# Designing a minibinder for a UPF0311 protein

The target is RHODOSMS8_03775, a UPF0311 family protein from Alphaproteobacteria, or possibly one domain of it.

Target sequence: MSTLETEFLFEIDAELREPNLMIGAVPEGSRMIAHVEGGTFKGPRIKGTMPASGGDWVLARADGSIKIDVRAALTTDDGHNIYTYYGGRIVMTPEQMGALGDRAAAEALDPSTYYFRTNPLFEAAMDGPYAWLNHVVAVGIGRLTAKGVAYKVYALK

The binder is a 73-residue miniprotein.

Starting sequence: KKKKSKKSEKKAKKEAKKEFQEQYKKIKKIAKENKGDPEKQELAERALYQLEWNFIFQIQSIEERSRRRRRRQ

Structure prediction before any mutation:
């Protein structure tokens, strides 16, 4: 059995608009949109902020799982913009899901008791210093925070 | 005026929470009464997820109506 090798890329703290834009019950499940209002990211090779551009088109599905569907941007401290997009899953108990209506309560949940995983991909200008991100498949390990969400993001090697 | 609106909001939220808790207990009772039936266990769990989402929507709606009343005053 082989193991995966990873390299830590960055930690990100995303600030999401309050309140979320609640669409409600649709044929596919319960829909809401969580817009990005800001945030920061920092790692050994890259750091910066999140512009207020993008969001997560969240779907709570019939089995209680949450489907993540993000398109967002990162702006490096040296002025380069990066597009990131990803899917993912949040799996939690009904009681834990109820805490999503109160971000302080959500932050108080122990992240080790719920599953929050994403698969970020990136697009960076080919002539810029972050073109190496175009060749990265990443995994994000997420947690719920009082201002929105945080991730530790790792490149698959 | 802000105190009055916030007091009315607290009351509405308290009533909504009471109803939520009652429905939660009813669904849990159905699940307990049907422990040997995997299909009914799944339906009860689905109902709990839906109840939680509906409560979140309900609380957000109460807060939004209260916020609109405060802006008008």
């Amino acid at each position: 059995m082989s193991t995966l090798e990873t390299e830590f890329l960055f930690e990100i703290d995303a600030e999401l608009r309050e309140p979320n834009l609640m669409i409600g019950a649709v044929p596919e499940g319960s829909r809401m949109i969580a817009h990005v209002e800001g945030g920061t990211f920092k790692g050994p090779r890259i750091k910066g902020t999140m512009p207020a551009s993008g969001g997560d088109w969240v779907l709570a599905r019939a089995d209680g799982s949450i489907k993540i569907d993000v398109r967002a941007a990162l702006t490096t401290d040296d002025g380069h913009n990066i597009y990131t997009y990803y899917g993912g899953r949040i799996v939690m108990t009904p009681e834990q899901m109820g805490a999503l209506g109160d971000r302080a309560a959500a932050e108080a949940l122990d992240p080790s008791t719920y599953y929050f995983r994403t698969n970020p991909l990136f697009e960076a200008a080919m002539d810029g210093p972050y073109a190496w991100l175009n060749h990265v498949v990443a995994v994000g390990i997420g947690r719920l925070t009082a201002k929105g969400v945080a991730y530790k993001v790792y490149a698959l090697k | 005026k802000k105190k009055k609106s916030k007091k009315s909001e607290k009351k509405a939220k308290k009533e909504a929470k009471k109803e939520f808790q009652e429905q939660y207990k009813k669904i849990k009772k159905i699940a307990k009464e049907n422990k040997g039936d995997p299909e009914k266990q799944e339906l009860a769990e689905r109902a709990l997820y839906q109840l939680e989402w509906n409560f979140i929507f309900q609380i957000q709606s109460i807060e939004e109506r209260s916020r609109r009343r405060r802006r008008r005053q």

The target's site combines a helical stretch from Pro94 to Gly101, strand residues including Met22, Gly24 and Ser30, and loops around Pro19 and Asp63. The binder approaches mainly with its second helix, where Tyr49, Trp53, Ile56, Phe57 and Gln60 lie along the site, while Tyr24 of its first helix reaches target Glu95.

All structures and outcomes here are computed, with effects on binding inferred from scoring modelled complexes rather than from measurements. Each mutant is built on, and compared with, the best design so far, called the incumbent.

1. What does E45V/E63M, in the second helix, do to the starting design?

Result: The modelled interaction gets stronger, and this mutant becomes the incumbent. Binder Glu63 had no stable partner, whereas Met63 lies against target Glu18 and Pro19. Val45 gives up a marginal contact with target Pro94, and binder Glu64 gains a salt bridge to target Arg17. Replacing an acid near Glu18 with a flexible nonpolar chain plausibly helps, though neither edit is tested alone.

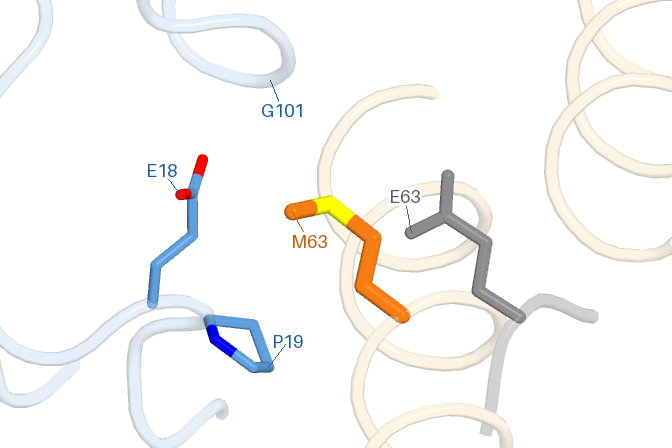
E63M beside target Glu18 and Pro19, with the old side chain gray, the new one orange and target residues blue. The close-ups each come from a single predicted structure, whose polar contacts are dashed; the text counts only contacts that most of the models share.

2. How does Q50K/R67E fare?

Result: It scores far below the incumbent, and the complex can no longer be modelled reliably. Binder Gln50 only grazed target Ser30, and Arg67 sat near the like-charged target Arg17. Reversing that charge looks sensible, so the old contacts do not explain the loss.

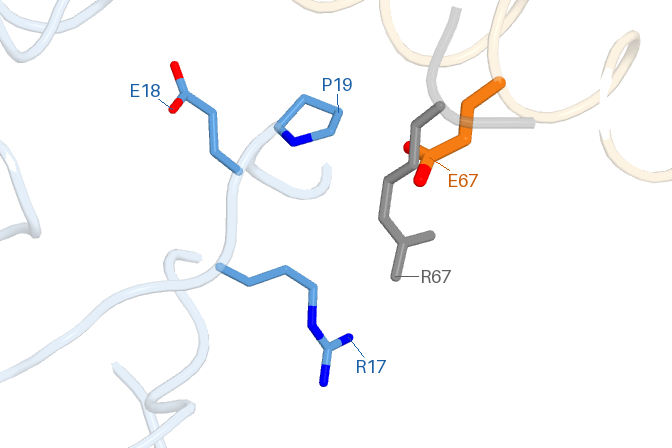
R67E with target Arg17, Glu18 and Pro19.

3. What follows from I59R/E64M?

Result: There is a predicted loss. Binder Arg59 trades isoleucine's contact with target Gly101 for a salt bridge to Asp102. Met64 still touches target Pro19 but cannot pair with Arg17, and binder Ile56 leaves target Met97. The new charge pair apparently does not make up for what goes.

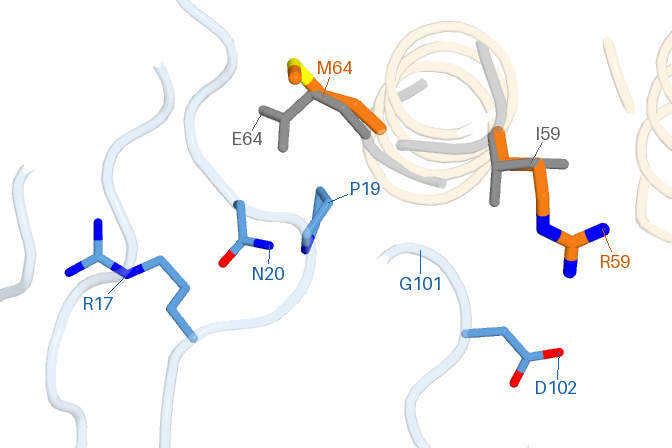
E64M and I59R with target Arg17, Pro19, Gly101 and Asp102.

4. Where does L48Y/E52I land?

Result: It is far inferior by the score. Binder Tyr48 touches target Pro94, as leucine did. Ile52 reaches target Met97 but loses glutamate's hydrogen bond to the Gly98 backbone. Binder Tyr49 also loses its hold on target Thr93 and the Met92 backbone, suggesting that the ring or the branched chain disturbs the fit between the helices.

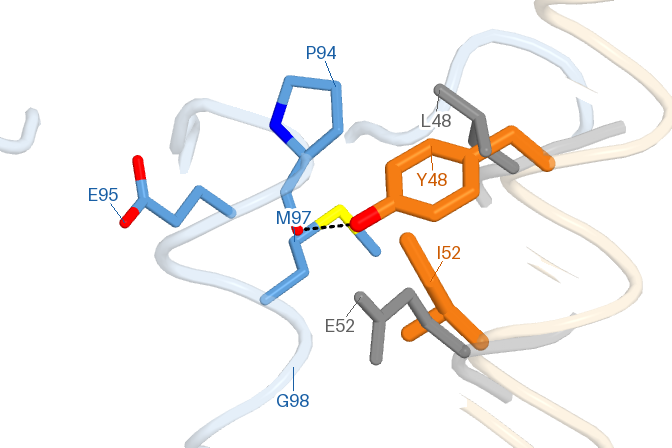
E52I and L48Y with target Pro94, Met97 and Gly98.

5. What about L48Y/F57V?

Result: The modelled interaction gets weaker. Binder Tyr48 again finds no partner beyond target Pro94. Phe57 covered target Met22 and Gly24, but valine only brushes Met22. Glycine leaves the backbone exposed for a flat ring to rest on, and valine is probably too short to get there.

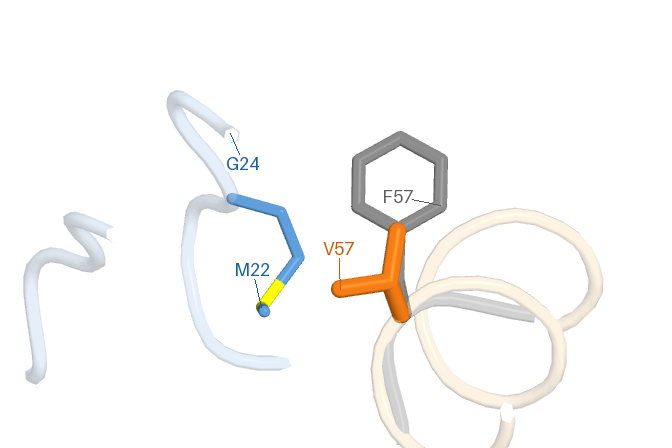
F57V with target Met22 and Gly24.

6. How does Y49L/F57I compare?

Result: The predicted loss is large, with no trustworthy placement of the binder. Its Tyr49 had spanned target Asp63, Gly64, Thr93, Pro94 and Met97 while hydrogen bonding to the Met92 backbone. Leucine has neither that reach nor a hydroxyl. The ring at binder position 57 goes too, so either edit may contribute.

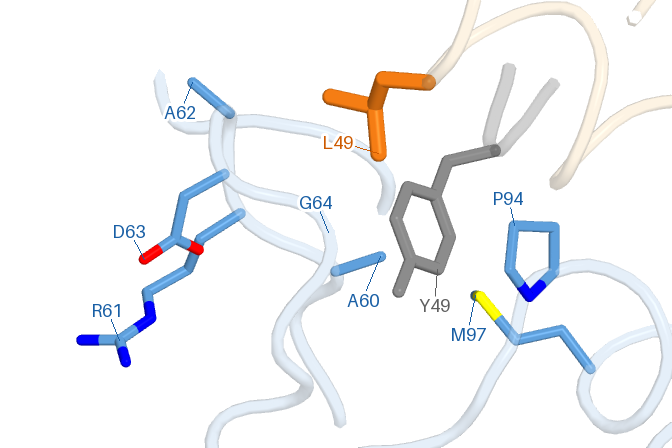
Y49L with target Asp63, Gly64, Pro94 and Met97.

7. What happens with W53S/F55E?

Result: This mutant scores far below the incumbent and has no dependable bound model. Binder Trp53 filled the space among target Met22, Ser30, Ala60 and Met97, while Phe55 merely skimmed Gly98. Tiny serine would leave a largely nonpolar hollow empty, the likelier problem, although the added charge may matter too.

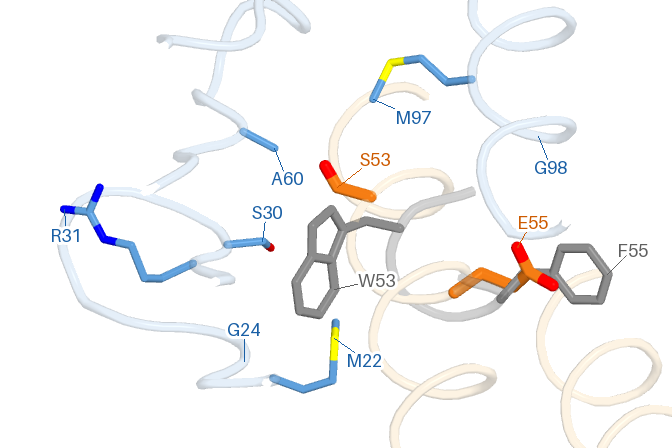
W53S and F55E with target Met22, Ser30, Ala60, Met97 and Gly98.

8. What is the effect of E52A/W53Y?

Result: A predicted gain makes this the new incumbent. Binder Tyr53 keeps target Met22, Ser30 and Met97, leaves Ala60, and adds hydrogen bonds to the backbones of Gly24 and Arg31. Ala52 loses the Gly98 hydrogen bond but nestles against target Pro94 and Met97. Binder Phe55 and Gln60 also engage target Gly98 and Gly101, respectively. The two smaller side chains may together let the helix sit closer.

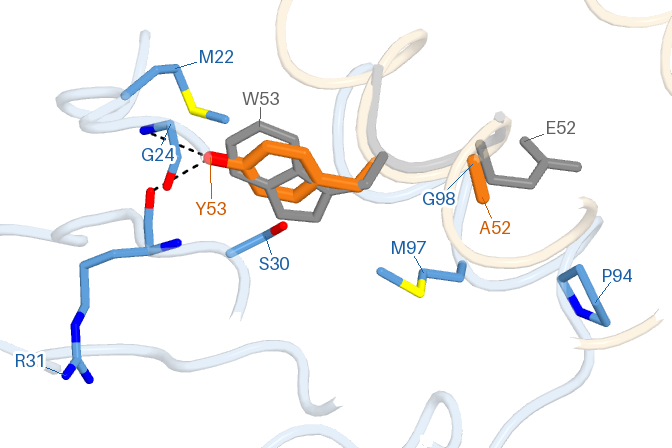
W53Y and E52A with target Met22, Gly24, Arg31, Pro94 and Met97.

9. How does Y24K/F57I, with one edit in each helix, perform?

Result: It is expected to hurt. Binder Tyr24 rested against target Pro94 and Glu95, whereas lysine hardly reaches Glu95 despite the opposite charge. Ile57 retains only slight contact with target Met22, and binder Tyr53 loses target Gly24. Both removed rings seem to supply surface that their replacements cannot.

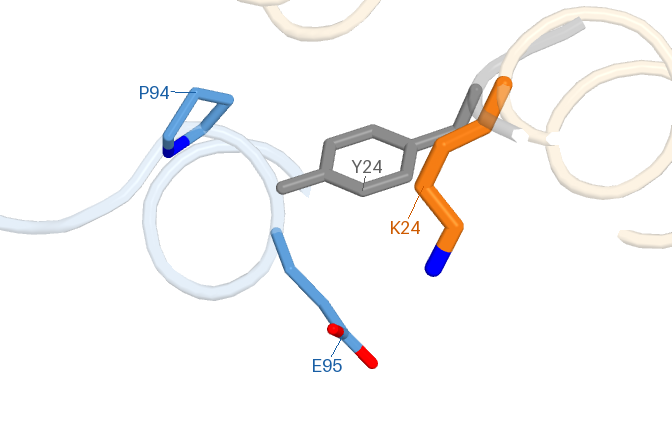
Y24K with target Pro94 and Glu95.

10. What comes of R46Y/L48I?

Result: The modelled interaction gets much weaker. Binder Tyr46 meets target Ala62 more fully than arginine did, and Ile48 keeps target Pro94. Farther along, however, binder Ile56 and Gln60 both lose target Gly101. The helix may have shifted, but the local contacts do not explain so large a drop.

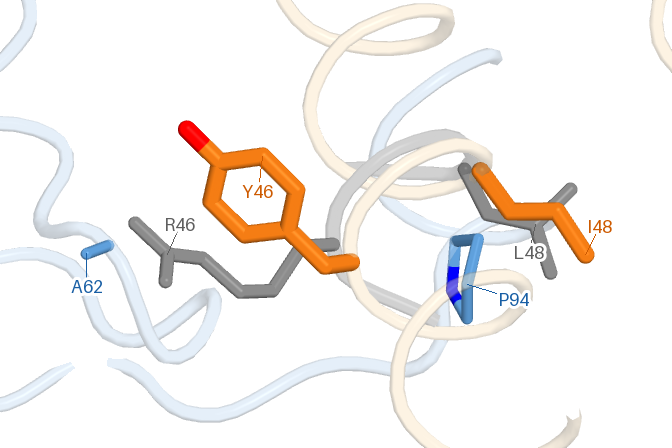
L48I and R46Y with target Ala62 and Pro94.

11. Where does F20M/I59K stand?

Result: It is inferior by the score. Binder Met20 loses phenylalanine's light touch on target Pro94 and Gly98. Lys59 keeps target Gly101 and hydrogen bonds to the Gly98 backbone, while binder Tyr24 swaps its Pro94 contact for a hydrogen bond to target Glu95. As in mutant 3, new polar contacts bring no net benefit, perhaps because they must compete with water.

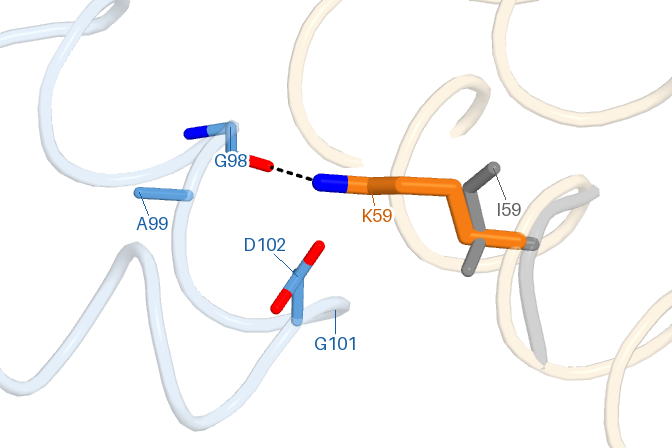
I59K with target Gly98, Gly101 and Asp102.

12. What does R46Y/Y53Q do?

Result: The predicted loss is large, and the binder's position becomes uncertain. Glutamine can hydrogen bond, but lacks the ring that binder Tyr53 set between target Met22 and Met97. That fits the serine result, yet R46Y, next to target Ala62, also accompanied a large loss in mutant 10, so the cause remains open.

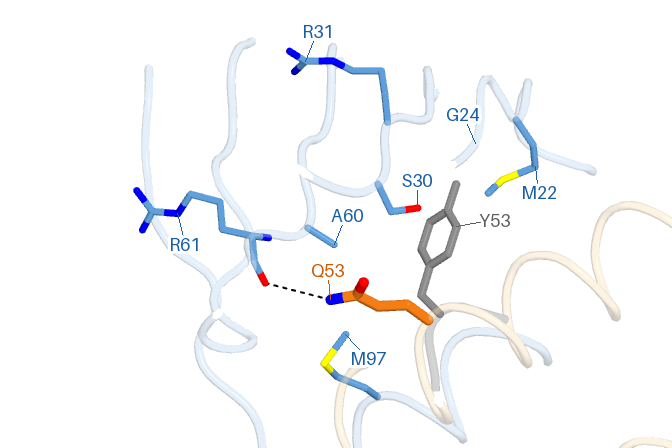
Y53Q with target Met22, Gly24, Ser30, Arg31 and Met97.

13. How does F57Q/E64R score?

Result: It scores below the incumbent. Binder Gln57 holds target Met22 but loses Gly24. Arg64 gives up both the salt bridge to target Arg17 and the contact with Pro19, as might be expected of a positive charge facing another. A new salt bridge from binder Lys13 to target Asp102 does not appear to compensate.

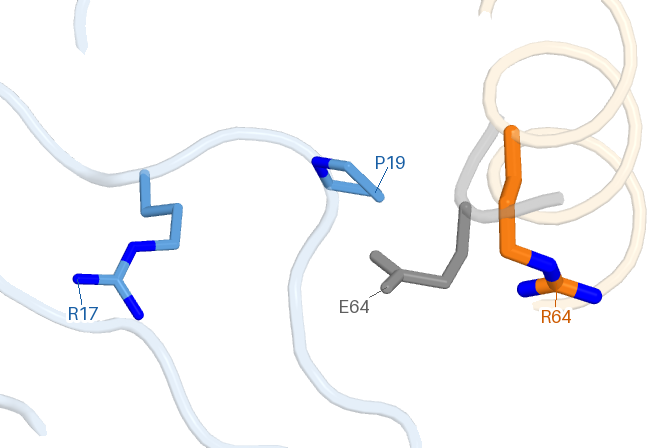
E64R with target Arg17 and Pro19.

14. What changes with F20Y/Q60N?

Result: The edits are expected to help, and the mutant takes over as incumbent. Binder Asn60 keeps the hydrogen bond to the target Asn20 backbone and nestles against Pro19, Asn20 and Met22, while releasing Gly101. Tyr20 adds only a faint contact with target Glu95. Binder Tyr53 loses target Gly24, and Ile56 loses Gly101. The shorter amide may suit the loop better, but the contacts alone do not account for the gain.

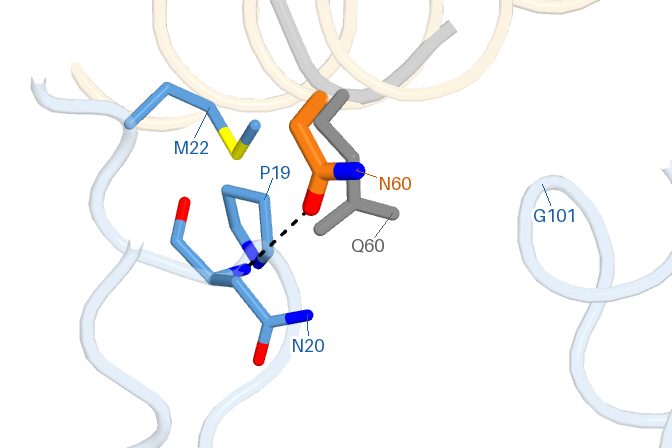
Q60N with target Pro19, Asn20, Met22 and Gly101.

15. How does A52Y/F57H turn out?

Result: It is far inferior by the score, with no convincing model of the complex. Binder Ala52 sat directly against target Met97, where tyrosine probably has too little room. Histidine also puts a smaller, more polar ring where Phe57 covered target Met22 and Gly24.

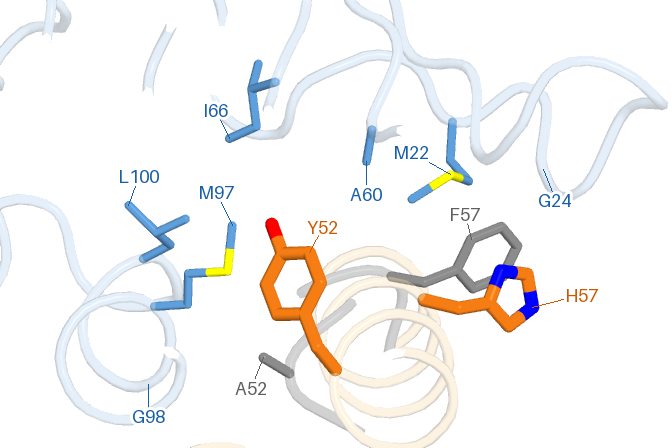
A52Y and F57H with target Met22, Gly24, Met97 and Gly98.

16. What is the outcome of Y53F/R67E?

Result: The score is essentially unchanged, and the incumbent stays. Without a hydroxyl, binder Phe53 loses the hydrogen bond to the target Arg31 backbone and moves from Met22 and Ser30 toward Ala60, Gly64 and Met97. Binder Glu67 pairs with target Arg17, but binder Glu64 lets go of it, so one salt bridge replaces another. R67E is tolerated here, which casts suspicion on Q50K in mutant 2, although the backgrounds differ.

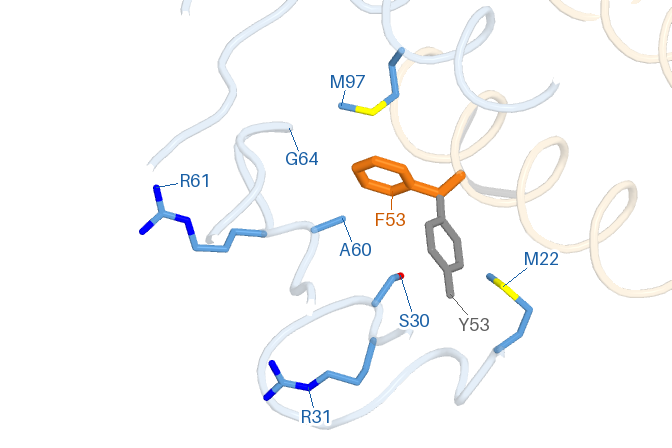
Y53F with target Met22, Arg31, Ala60, Gly64 and Met97.

The best design overall is mutant 14, carrying F20Y/E45V/E52A/W53Y/Q60N/E63M. It scores far above the start, and its interface is predicted with confidence.

Final sequence: KKKKSKKSEKKAKKEAKKEYQEQYKKIKKIAKENKGDPEKQELAVRALYQLAYNFIFQINSIMERSRRRRRRQ

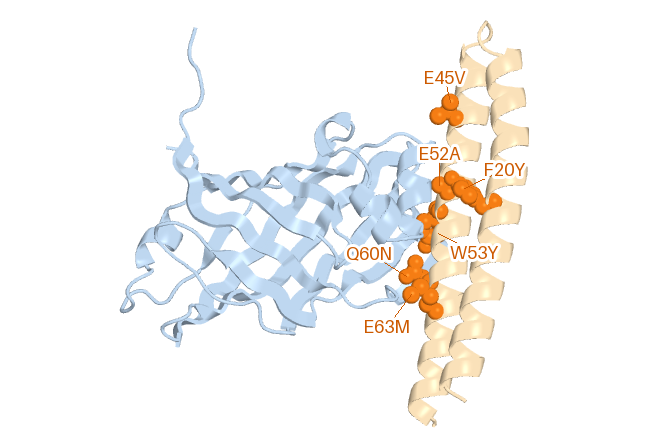
The whole final complex, with the target pale blue, the binder pale orange and side chains that differ from the start as orange spheres.

What does this target want from a binder? The predictions favor a helix with aromatic side chains at three positions: Tyr49 beside target Pro94 and the Met92 backbone, a ring at 53 near target Met22 and Met97, and Phe57 over target Met22 and Gly24. Tyrosine at 53 adds backbone hydrogen bonding, though a mutant with phenylalanine scores similarly. Around this core, they favor small Ala52 and nonpolar Ile56 against target Met97, Phe55 at target Gly98, and Leu48 and Tyr24 against target Pro94. At the target's Arg17 to Asn20 loop, they favor a short amide at binder position 60, methionine at 63 and an acid, such as Glu64, within reach of Arg17.

The predictions disfavor removing the core rings or Tyr24, placing isoleucine or tyrosine at binder position 52, introducing tyrosine at 46 or 48, putting a positive charge at 59, and leaving target Arg17 without an acidic partner. Because every mutant combines two edits, these preferences are inferred from patterns and are not isolated effects.